# Questions for a Designed Interface: A Minibinder Against TraA

The target is the putative conjugal transfer protein TraA from Orientia; the sequence shown may be one domain of it.

Target sequence: MSYLKIRKVQYFYNQSIPLYFSKSTEVQIVKKYLETHRGIDCFAMNSDLRASIVLNTDTQENYPAFTAFLRNAKGEVTGAQVMYLNSKTGDKADISVPSRAFGKSRAFGKISGSFVRISQWNPSNPPITIITEGVETALSLKPIDGKIIAGVDVHNFKNLLQEKKSS

Starting binder sequence: MEEIEIGVRLRADEIEVIARNKSKKIVRKFRNLQKKLKKEYPEEDRASFEPGIAKELAKEIEKILKEL

Every structure here is computed, and every verdict on binding comes from scoring a predicted interface, not from an experiment.

## 1. Positions 20 and 54

The template, meaning the best design so far, is for now the starting design. Its Arg20, on the second strand, hydrogen-bonds to the backbone of target Leu161 and packs against that residue. Its Ala54, on the second helix, packs on target Ser140. Would a mutant with valine in place of Arg20 and tyrosine in place of Ala54 hurt the binder's predicted grip?

Result: No, binding is predicted to hold about steady, and the template stays. Val20 has no steady target contact, while Tyr54 hydrogen-bonds to Arg38 and still packs on Ser140. A loss at one site may offset a gain at the other, but the pair cannot show this.

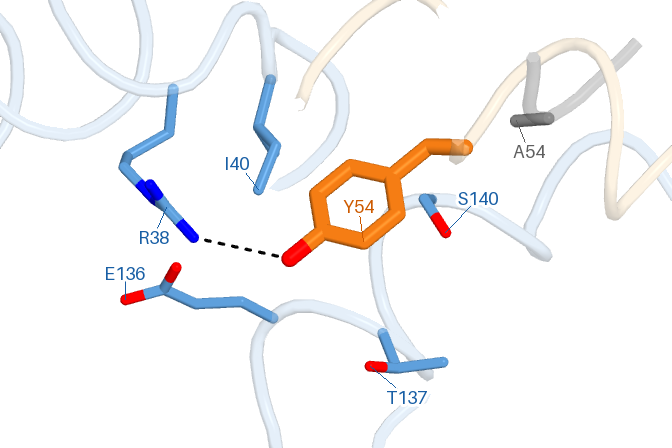
Tyrosine in place of Ala54, with the old side chain gray, the new one orange and target residues, including Arg38 and Ser140, blue. Here and below, any dashes link polar atoms that lie close in one sampled model; only those that persist from model to model count as bonds in the text.

## 2. Position 4

Ile4 lies on the binder's first strand. Its side chain packs on target Pro126 and Ile128, while its backbone pairs with Pro127 and Thr129 through hydrogen bonds. Is lysine in place of Ile4 harmful or helpful?

Result: Harmful, by a large margin, according to the prediction. The model no longer settles on a clear placement for the binder, so there are no new contacts to trust. A likely reason is that lysine brings a positive charge to a spot where a greasy side chain had met proline and isoleucine. The template is unchanged.

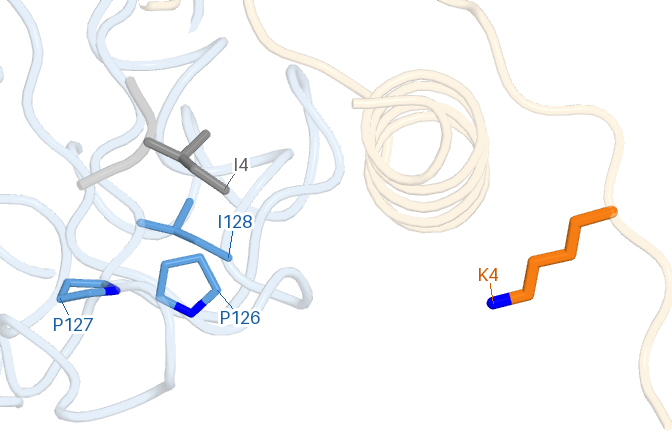
Lysine in place of Ile4, laid onto the earlier design's pose, near target Pro126, Pro127 and Ile128.

## 3. Position 2

Glu2 sits in the loop before the first strand and only grazes target Pro126 and Pro127. If it isn't too much trouble, could you say whether proline in place of Glu2 is likely to hurt the interaction?

Result: No, the predicted interaction stays about the same. Pro2 makes just a light touch on Pro126. A side chain with so little contact probably has little to lose, which would explain the indifference. The starting design remains the template.

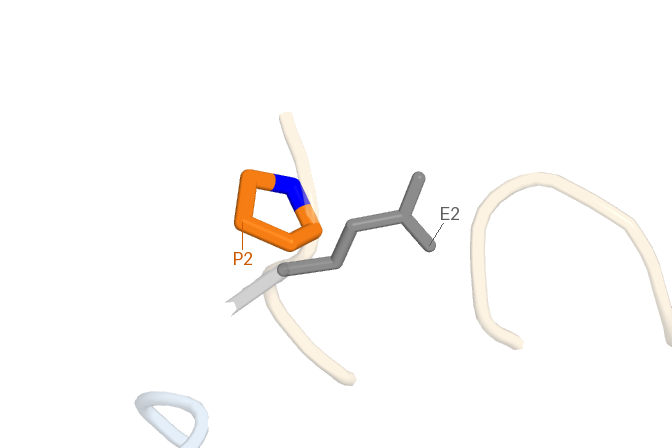
Proline in place of Glu2, with no target residue close enough to be drawn.

## 4. Position 46

Arg46 is on the second helix and makes no steady contact with the target. If histidine were put in place of Arg46, would you call the result a stronger or weaker binder?

Result: Neither; the mutant is predicted to be comparable to the template, which stays. His46 comes into slight contact with target Arg38, and the backbone of binder Phe49 gains a hydrogen bond to Ser140. These changes are small, and the prediction gives them no visible value.

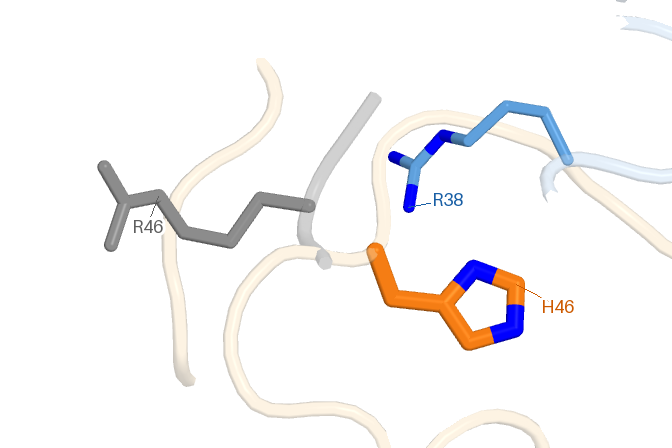
Histidine in place of Arg46, with the old binder laid onto the new pose and target Arg38 shown.

## 5. Position 20

Return to Arg20, with its hydrogen bond to the backbone of Leu161 and its packing on the same residue. This time the substitution reverses the charge. In terms of predicted binding, is glutamate in place of Arg20 an improvement or a regression?

Result: Neither; it is predicted to perform on par. Glu20 gives up both contacts with Leu161 and has only a faint one with Lys165. The simplest inference is that Arg20's contacts carry little of the predicted binding. The template does not change.

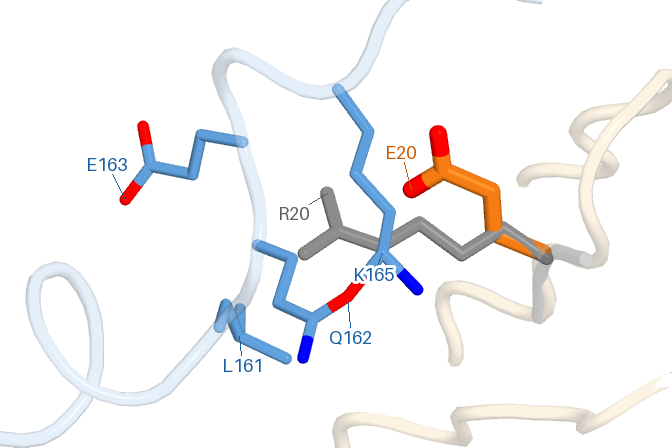
Glutamate in place of Arg20, with target Leu161, Gln162, Glu163 and Lys165 nearby.

## 6. Positions 54 and 58

Two small alanines on the second helix face the target: Ala54 packs on Ser140, and Ala58 packs on Ile144. Would arginine in place of Ala54, together with leucine in place of Ala58, hurt the predicted grip?

Result: No, the pair is predicted to improve it plainly, and this mutant becomes the template. The binder's pose shifts. Arg54 hydrogen-bonds to Ser140 and to the backbone of Arg38, and packs on Ile40 and Ser140, despite lying near Arg38's like charge. Leu58 packs on Leu141, Pro143 and Ile144. Larger side chains probably cover more of the target here, though the two substitutions' shares cannot be separated.

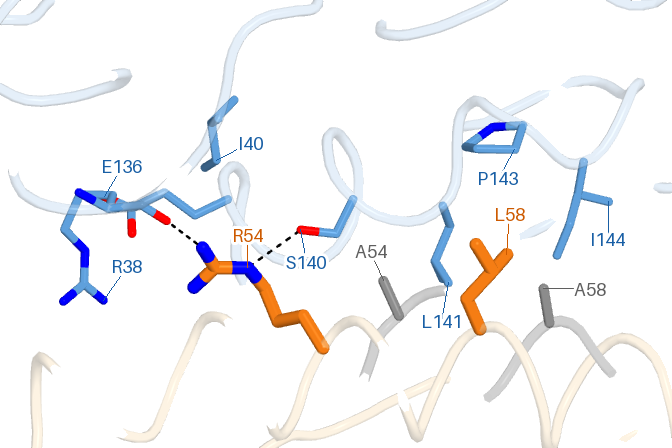
Arginine in place of Ala54 and leucine in place of Ala58, near target Arg38, Ser140, Leu141 and Ile144.

## 7. Positions 20 and 25

In the new template, Arg20 still hydrogen-bonds to the backbone of Leu161. Lys25, on the first helix, has no steady target contact. Is the combination of glutamine in place of Arg20 and tyrosine in place of Lys25 harmful or helpful?

Result: Neither, apparently; predicted binding is about the same. Gln20 hydrogen-bonds to the backbone of Gln162 and Lys164 and packs on Lys164, while Tyr25 packs on Lys165. The mutant therefore gains contacts without a predicted benefit, and the contacts do not explain why. The template holds.

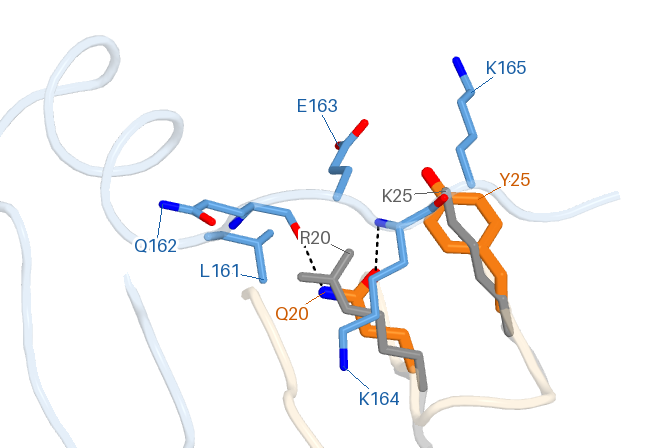
Glutamine in place of Arg20 and tyrosine in place of Lys25, near target Leu161, Gln162, Lys164 and Lys165.

## 8. Positions 47 and 54

Ala47 makes no steady contact in the template, whereas Arg54 has its hydrogen bonds to Ser140 and the Arg38 backbone, plus packing on Ile40 and Ser140. Could you kindly say whether glutamine in place of Ala47 and tyrosine in place of Arg54 are likely to hurt the interaction?

Result: No, it is predicted to stay about the same. Gln47 still lacks a steady contact. Tyr54 hydrogen-bonds to Arg38 and Glu136, and packs on Ile40, Glu136 and Ser140. Tyrosine is also large and able to hydrogen-bond, so it may substitute adequately for arginine. The template keeps Ala47 and Arg54.

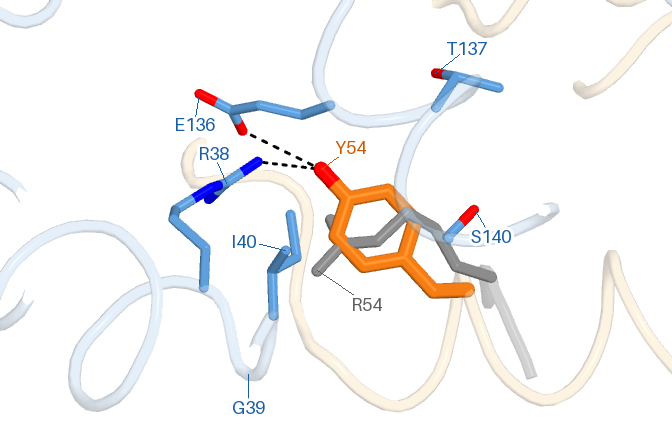
Tyrosine in place of Arg54, near target Arg38, Ile40, Glu136 and Ser140.

## 9. Positions 2 and 5

Glu2 lightly touches Pro127, and Glu5, on the first strand, packs on Ile131 and Leu161. If isoleucine took the place of Glu2 and aspartate the place of Glu5, would you call the result a stronger or weaker binder?

Result: Weaker, plainly so in the prediction. Ile2 only brushes Pro126 and Pro127. Asp5 packs on Lys164 instead of its former partners. Elsewhere, Ile4 gains packing on Pro126, Arg20 on Leu161 and Pro51 on Gly39. With contacts both lost and gained, they do not settle the cause, and neither substitution can be blamed alone. The template stays.

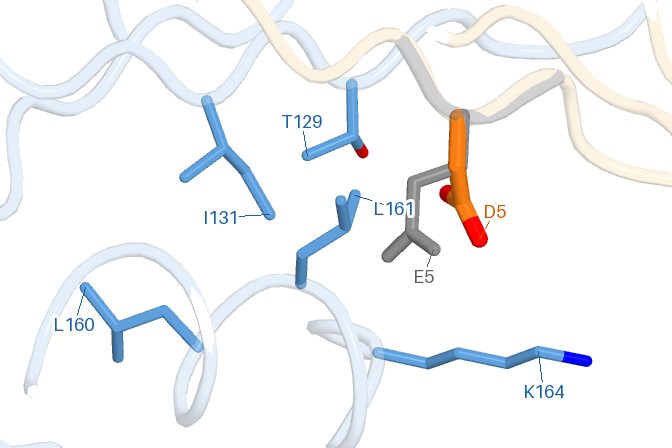
Aspartate in place of Glu5, near target Ile131, Leu161 and Lys164.

## 10. Position 3

Glu3, in the loop leading to the first strand, packs on Pro127 in the template. In the starting design it also hydrogen-bonded to Thr129. Is leucine in place of Glu3 an improvement or a regression in predicted binding?

Result: A regression, and a plain one. Leu3 touches Pro127 and Thr129 only lightly. Glu5 loses its packing on Ile131, Arg9 on Val154 and Glu50 on Arg38. A likely reason is that leucine's side chain cannot hydrogen-bond to the nearby threonine. The template is kept.

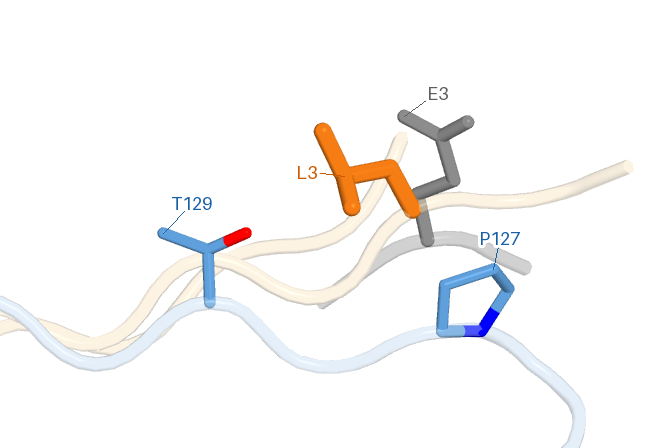
Leucine in place of Glu3, near target Pro127 and Thr129.

## 11. Positions 3 and 47

The same Glu3, packed on Pro127, is now tested with a polar but uncharged replacement, alongside a change at the contact-free Ala47. Would glutamine in place of Glu3 and proline in place of Ala47 hurt the predicted grip?

Result: No, binding is predicted to hold about steady. Gln3 packs on Pro127 and hydrogen-bonds to Thr129; Pro47 has no steady contact. Arg54 also gains a salt bridge with Glu136. Glutamine probably works because it stays polar, even without glutamate's charge. The template is unchanged.

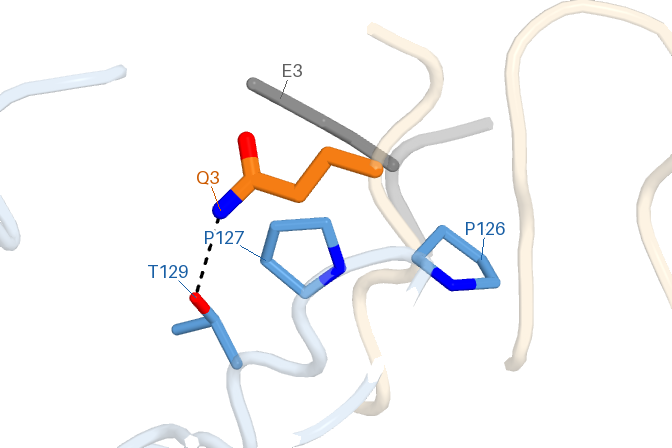
Glutamine in place of Glu3, near target Pro126, Pro127 and Thr129.

## 12. Positions 5 and 9

Glu5 packs on Ile131 and Leu161. Arg9, further along the same strand, forms a salt bridge with Glu133 and packs on Glu133, Val154 and Phe157. Is leucine in place of Glu5, with glutamate in place of Arg9, harmful or helpful?

Result: Neither, apparently; the prediction is about level. Leu5 packs on Thr129, Ile131, Leu161 and Lys164. Glu9 keeps Phe157 but now sits near the like charge of Glu133. Wider packing at position 5 may offset the lost salt bridge, though the pair cannot prove it. The template stays.

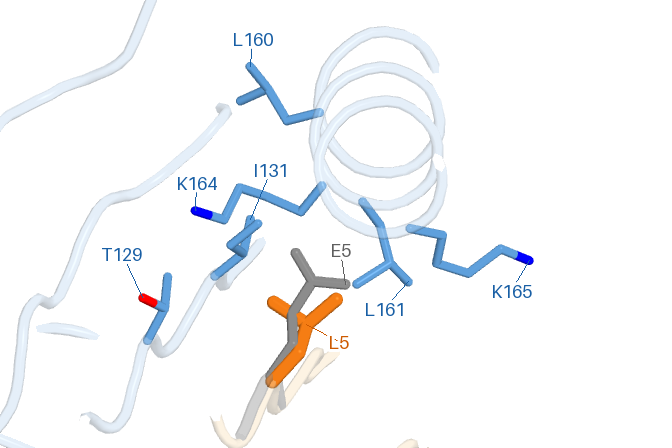
Leucine in place of Glu5, near target Thr129, Ile131, Leu161 and Lys164.

## 13. Positions 3 and 58

Glu3 packs on Pro127, and Leu58 packs on Leu141, Pro143 and Ile144. May I ask whether isoleucine in place of Glu3 and glutamate in place of Leu58 are likely to hurt the interaction?

Result: Yes, they plainly weaken it in the prediction. Ile3 has only slight contact with Pro127 and Thr129. Glu58 still packs on Pro143 and Ile144 but loses Leu141. A charged side chain probably suits this greasy patch less well, yet Ile3 may share the blame. The template is retained.

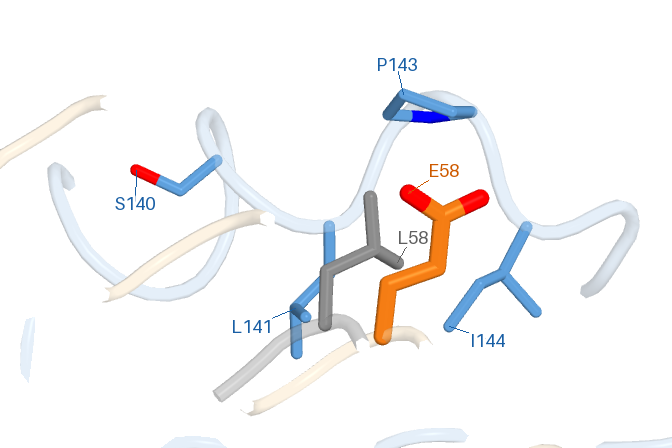
Glutamate in place of Leu58, near target Leu141, Pro143 and Ile144.

## 14. Positions 6 and 61

Ile6, on the first strand, pairs by backbone hydrogen bonds with Thr129 and Ile131 and packs on Ile130. Ile61, on the second helix, packs on Leu141 and Ile144. With leucine in place of Ile6 and glutamine in place of Ile61, would you expect a stronger or weaker binder?

Result: Weaker, by a large margin in the prediction. The model finds no dependable placement, so new contacts cannot be read. Polar glutamine probably fits poorly against leucine and isoleucine, but Leu6 cannot be cleared. The template does not move.

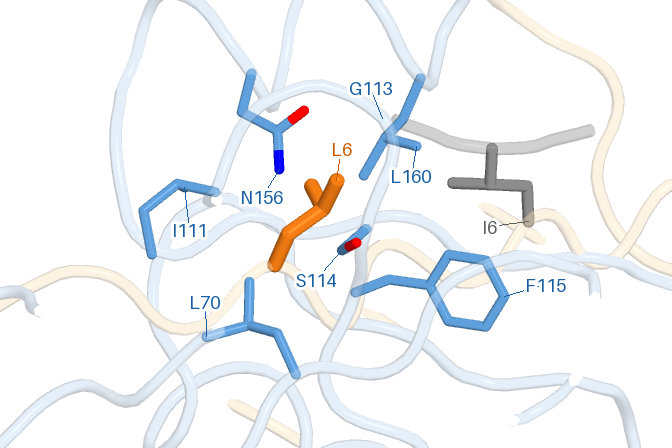
Leucine in place of Ile6, laid onto the earlier design's pose, with target residues including Ile111, Phe115 and Leu160.

## 15. Position 51

Pro51, on the second helix, makes only slight contact with Arg38. In predicted binding, is asparagine in place of Pro51 an improvement or a regression over the template?

Result: An improvement, and a plain one; Asn51 joins Arg54 and Leu58 in the new template. Yet Asn51 merely grazes Gly39, and Arg54 loses its hydrogen bond to Ser140. Glu50 no longer lies close to the like charge of Glu136, which may help, but the contacts do not really account for the gain.

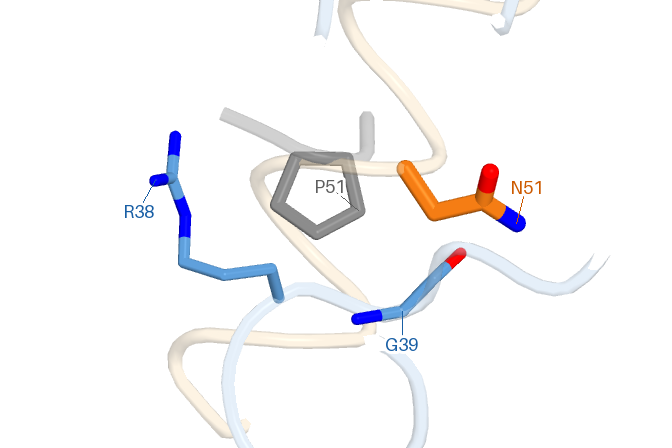
Asparagine in place of Pro51, near target Arg38 and Gly39.

## 16. Positions 5 and 61

In this template Glu5 packs on Ile131, Leu161 and Lys164, and Ile61 packs on Leu141 and Ile144. Would isoleucine in place of Glu5 and tyrosine in place of Ile61 hurt the predicted grip?

Result: Yes, the prediction is plainly weaker binding. Ile5 packs on Thr129 alone. Tyr61 packs on Ile130 and Ile144 but not Leu141, and Ile6 loses its packing on Ile130. Tyrosine may be too bulky for the place isoleucine filled, though the pair leaves this open. The template stays.

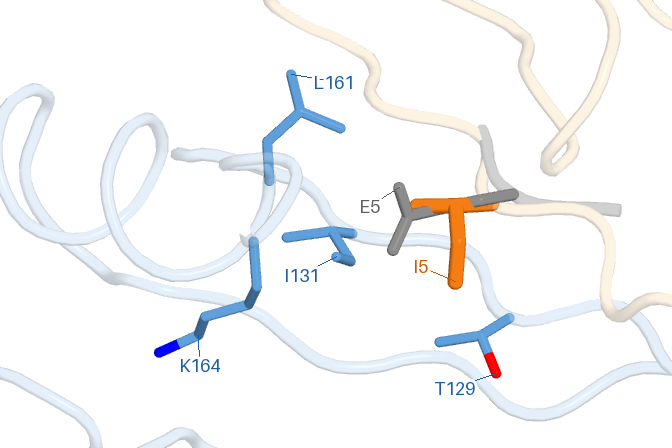
Isoleucine in place of Glu5, near target Thr129, Ile131, Leu161 and Lys164.

## 17. Positions 5 and 8

Glu5 has the same three partners as before. Val8, on the same strand, pairs through its backbone with Ile131 and Glu133 and packs on Thr137. Is isoleucine in place of Glu5, with threonine in place of Val8, harmful or helpful?

Result: Helpful, by a large margin in the prediction, and both substitutions enter the template. Ile5 packs on Lys164. Thr8 keeps the backbone pairing and packs on Thr132. Leu10 gains packing on Thr137, Arg11 on Glu133 and Arg20 on Leu161, while Ile4 loses Ile128 and Arg54 loses Ile40. Polar threonine may suit its new neighbor Thr132, but the credit belongs to the pair.

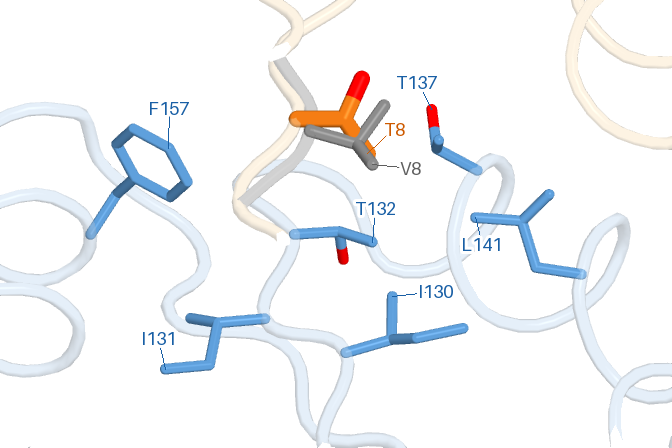
Threonine in place of Val8, near target Ile131, Thr132 and Thr137.

## 18. Position 9

Arg9 packs on Glu133, Val154 and Phe157 and has a salt bridge with Glu133. If it isn't a bother, could you say whether glutamine in place of Arg9 is likely to hurt the interaction?

Result: No, it is predicted to stay about the same. Gln9 packs on Glu133 and Phe157 without the salt bridge. Arg11 gains packing on Val154 but loses its own salt bridge with Glu133. The packing that remains at position 9 may be enough. The template keeps Arg9.

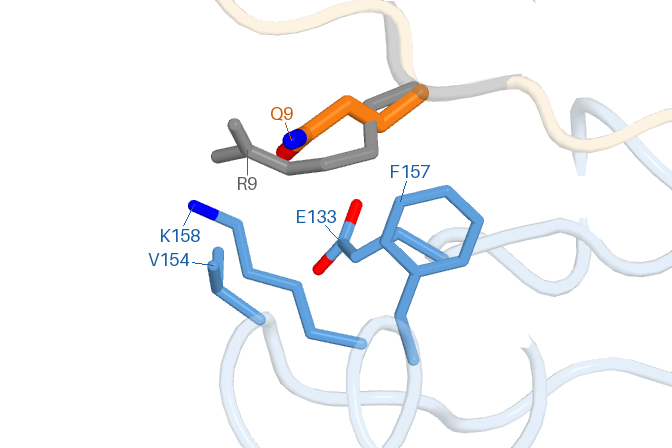
Glutamine in place of Arg9, near target Glu133, Val154, Phe157 and Lys158.

## What this target wants from a binder

The overall best is the mutant from question 17, carrying Ile5, Thr8, Asn51, Arg54 and Leu58. It is predicted to bind far better than the starting design.

Final binder sequence: MEEIIIGTRLRADEIEVIARNKSKKIVRKFRNLQKKLKKEYPEEDRASFENGIRKELLKEIEKILKEL

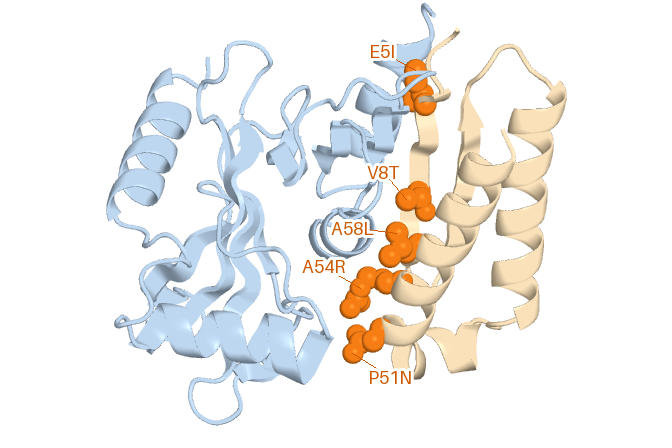
The whole final complex, target pale blue and binder pale orange, with side chains that differ from the start as orange spheres.

The predictions favor a binder that meets this target in two ways. Its first strand pairs, through the backbones of positions 4, 6 and 8, with target residues 127 to 133. Keep a greasy side chain at position 4, where lysine is strongly disfavored. Isoleucine at 6 is the safe choice, since leucine was tried only in a failing pair. Threonine at 8 looks good, but only alongside Ile5. Position 5 itself depends on its company: isoleucine appears in both a losing and a winning pair.

The second helix covers a greasy patch of Leu141, Pro143 and Ile144. Leucine at 57 and 58 and isoleucine at 61 suit it; glutamate at 58 and glutamine or tyrosine at 61 each appear in weaker pairs. At 54, a large side chain that can hydrogen-bond, arginine or tyrosine, serves near Arg38 and Ser140. Asparagine at 51 is favored over proline for reasons the contacts leave unclear.

At position 3, stay polar: glutamate and glutamine hold up near Thr129, while leucine weakens predicted binding and isoleucine does no better in its pair. Positions 20 and 46 tolerate change, and position 9 accepts glutamine. More contacts there do not guarantee a better prediction, so effort is better spent on the strand pairing and the greasy patch.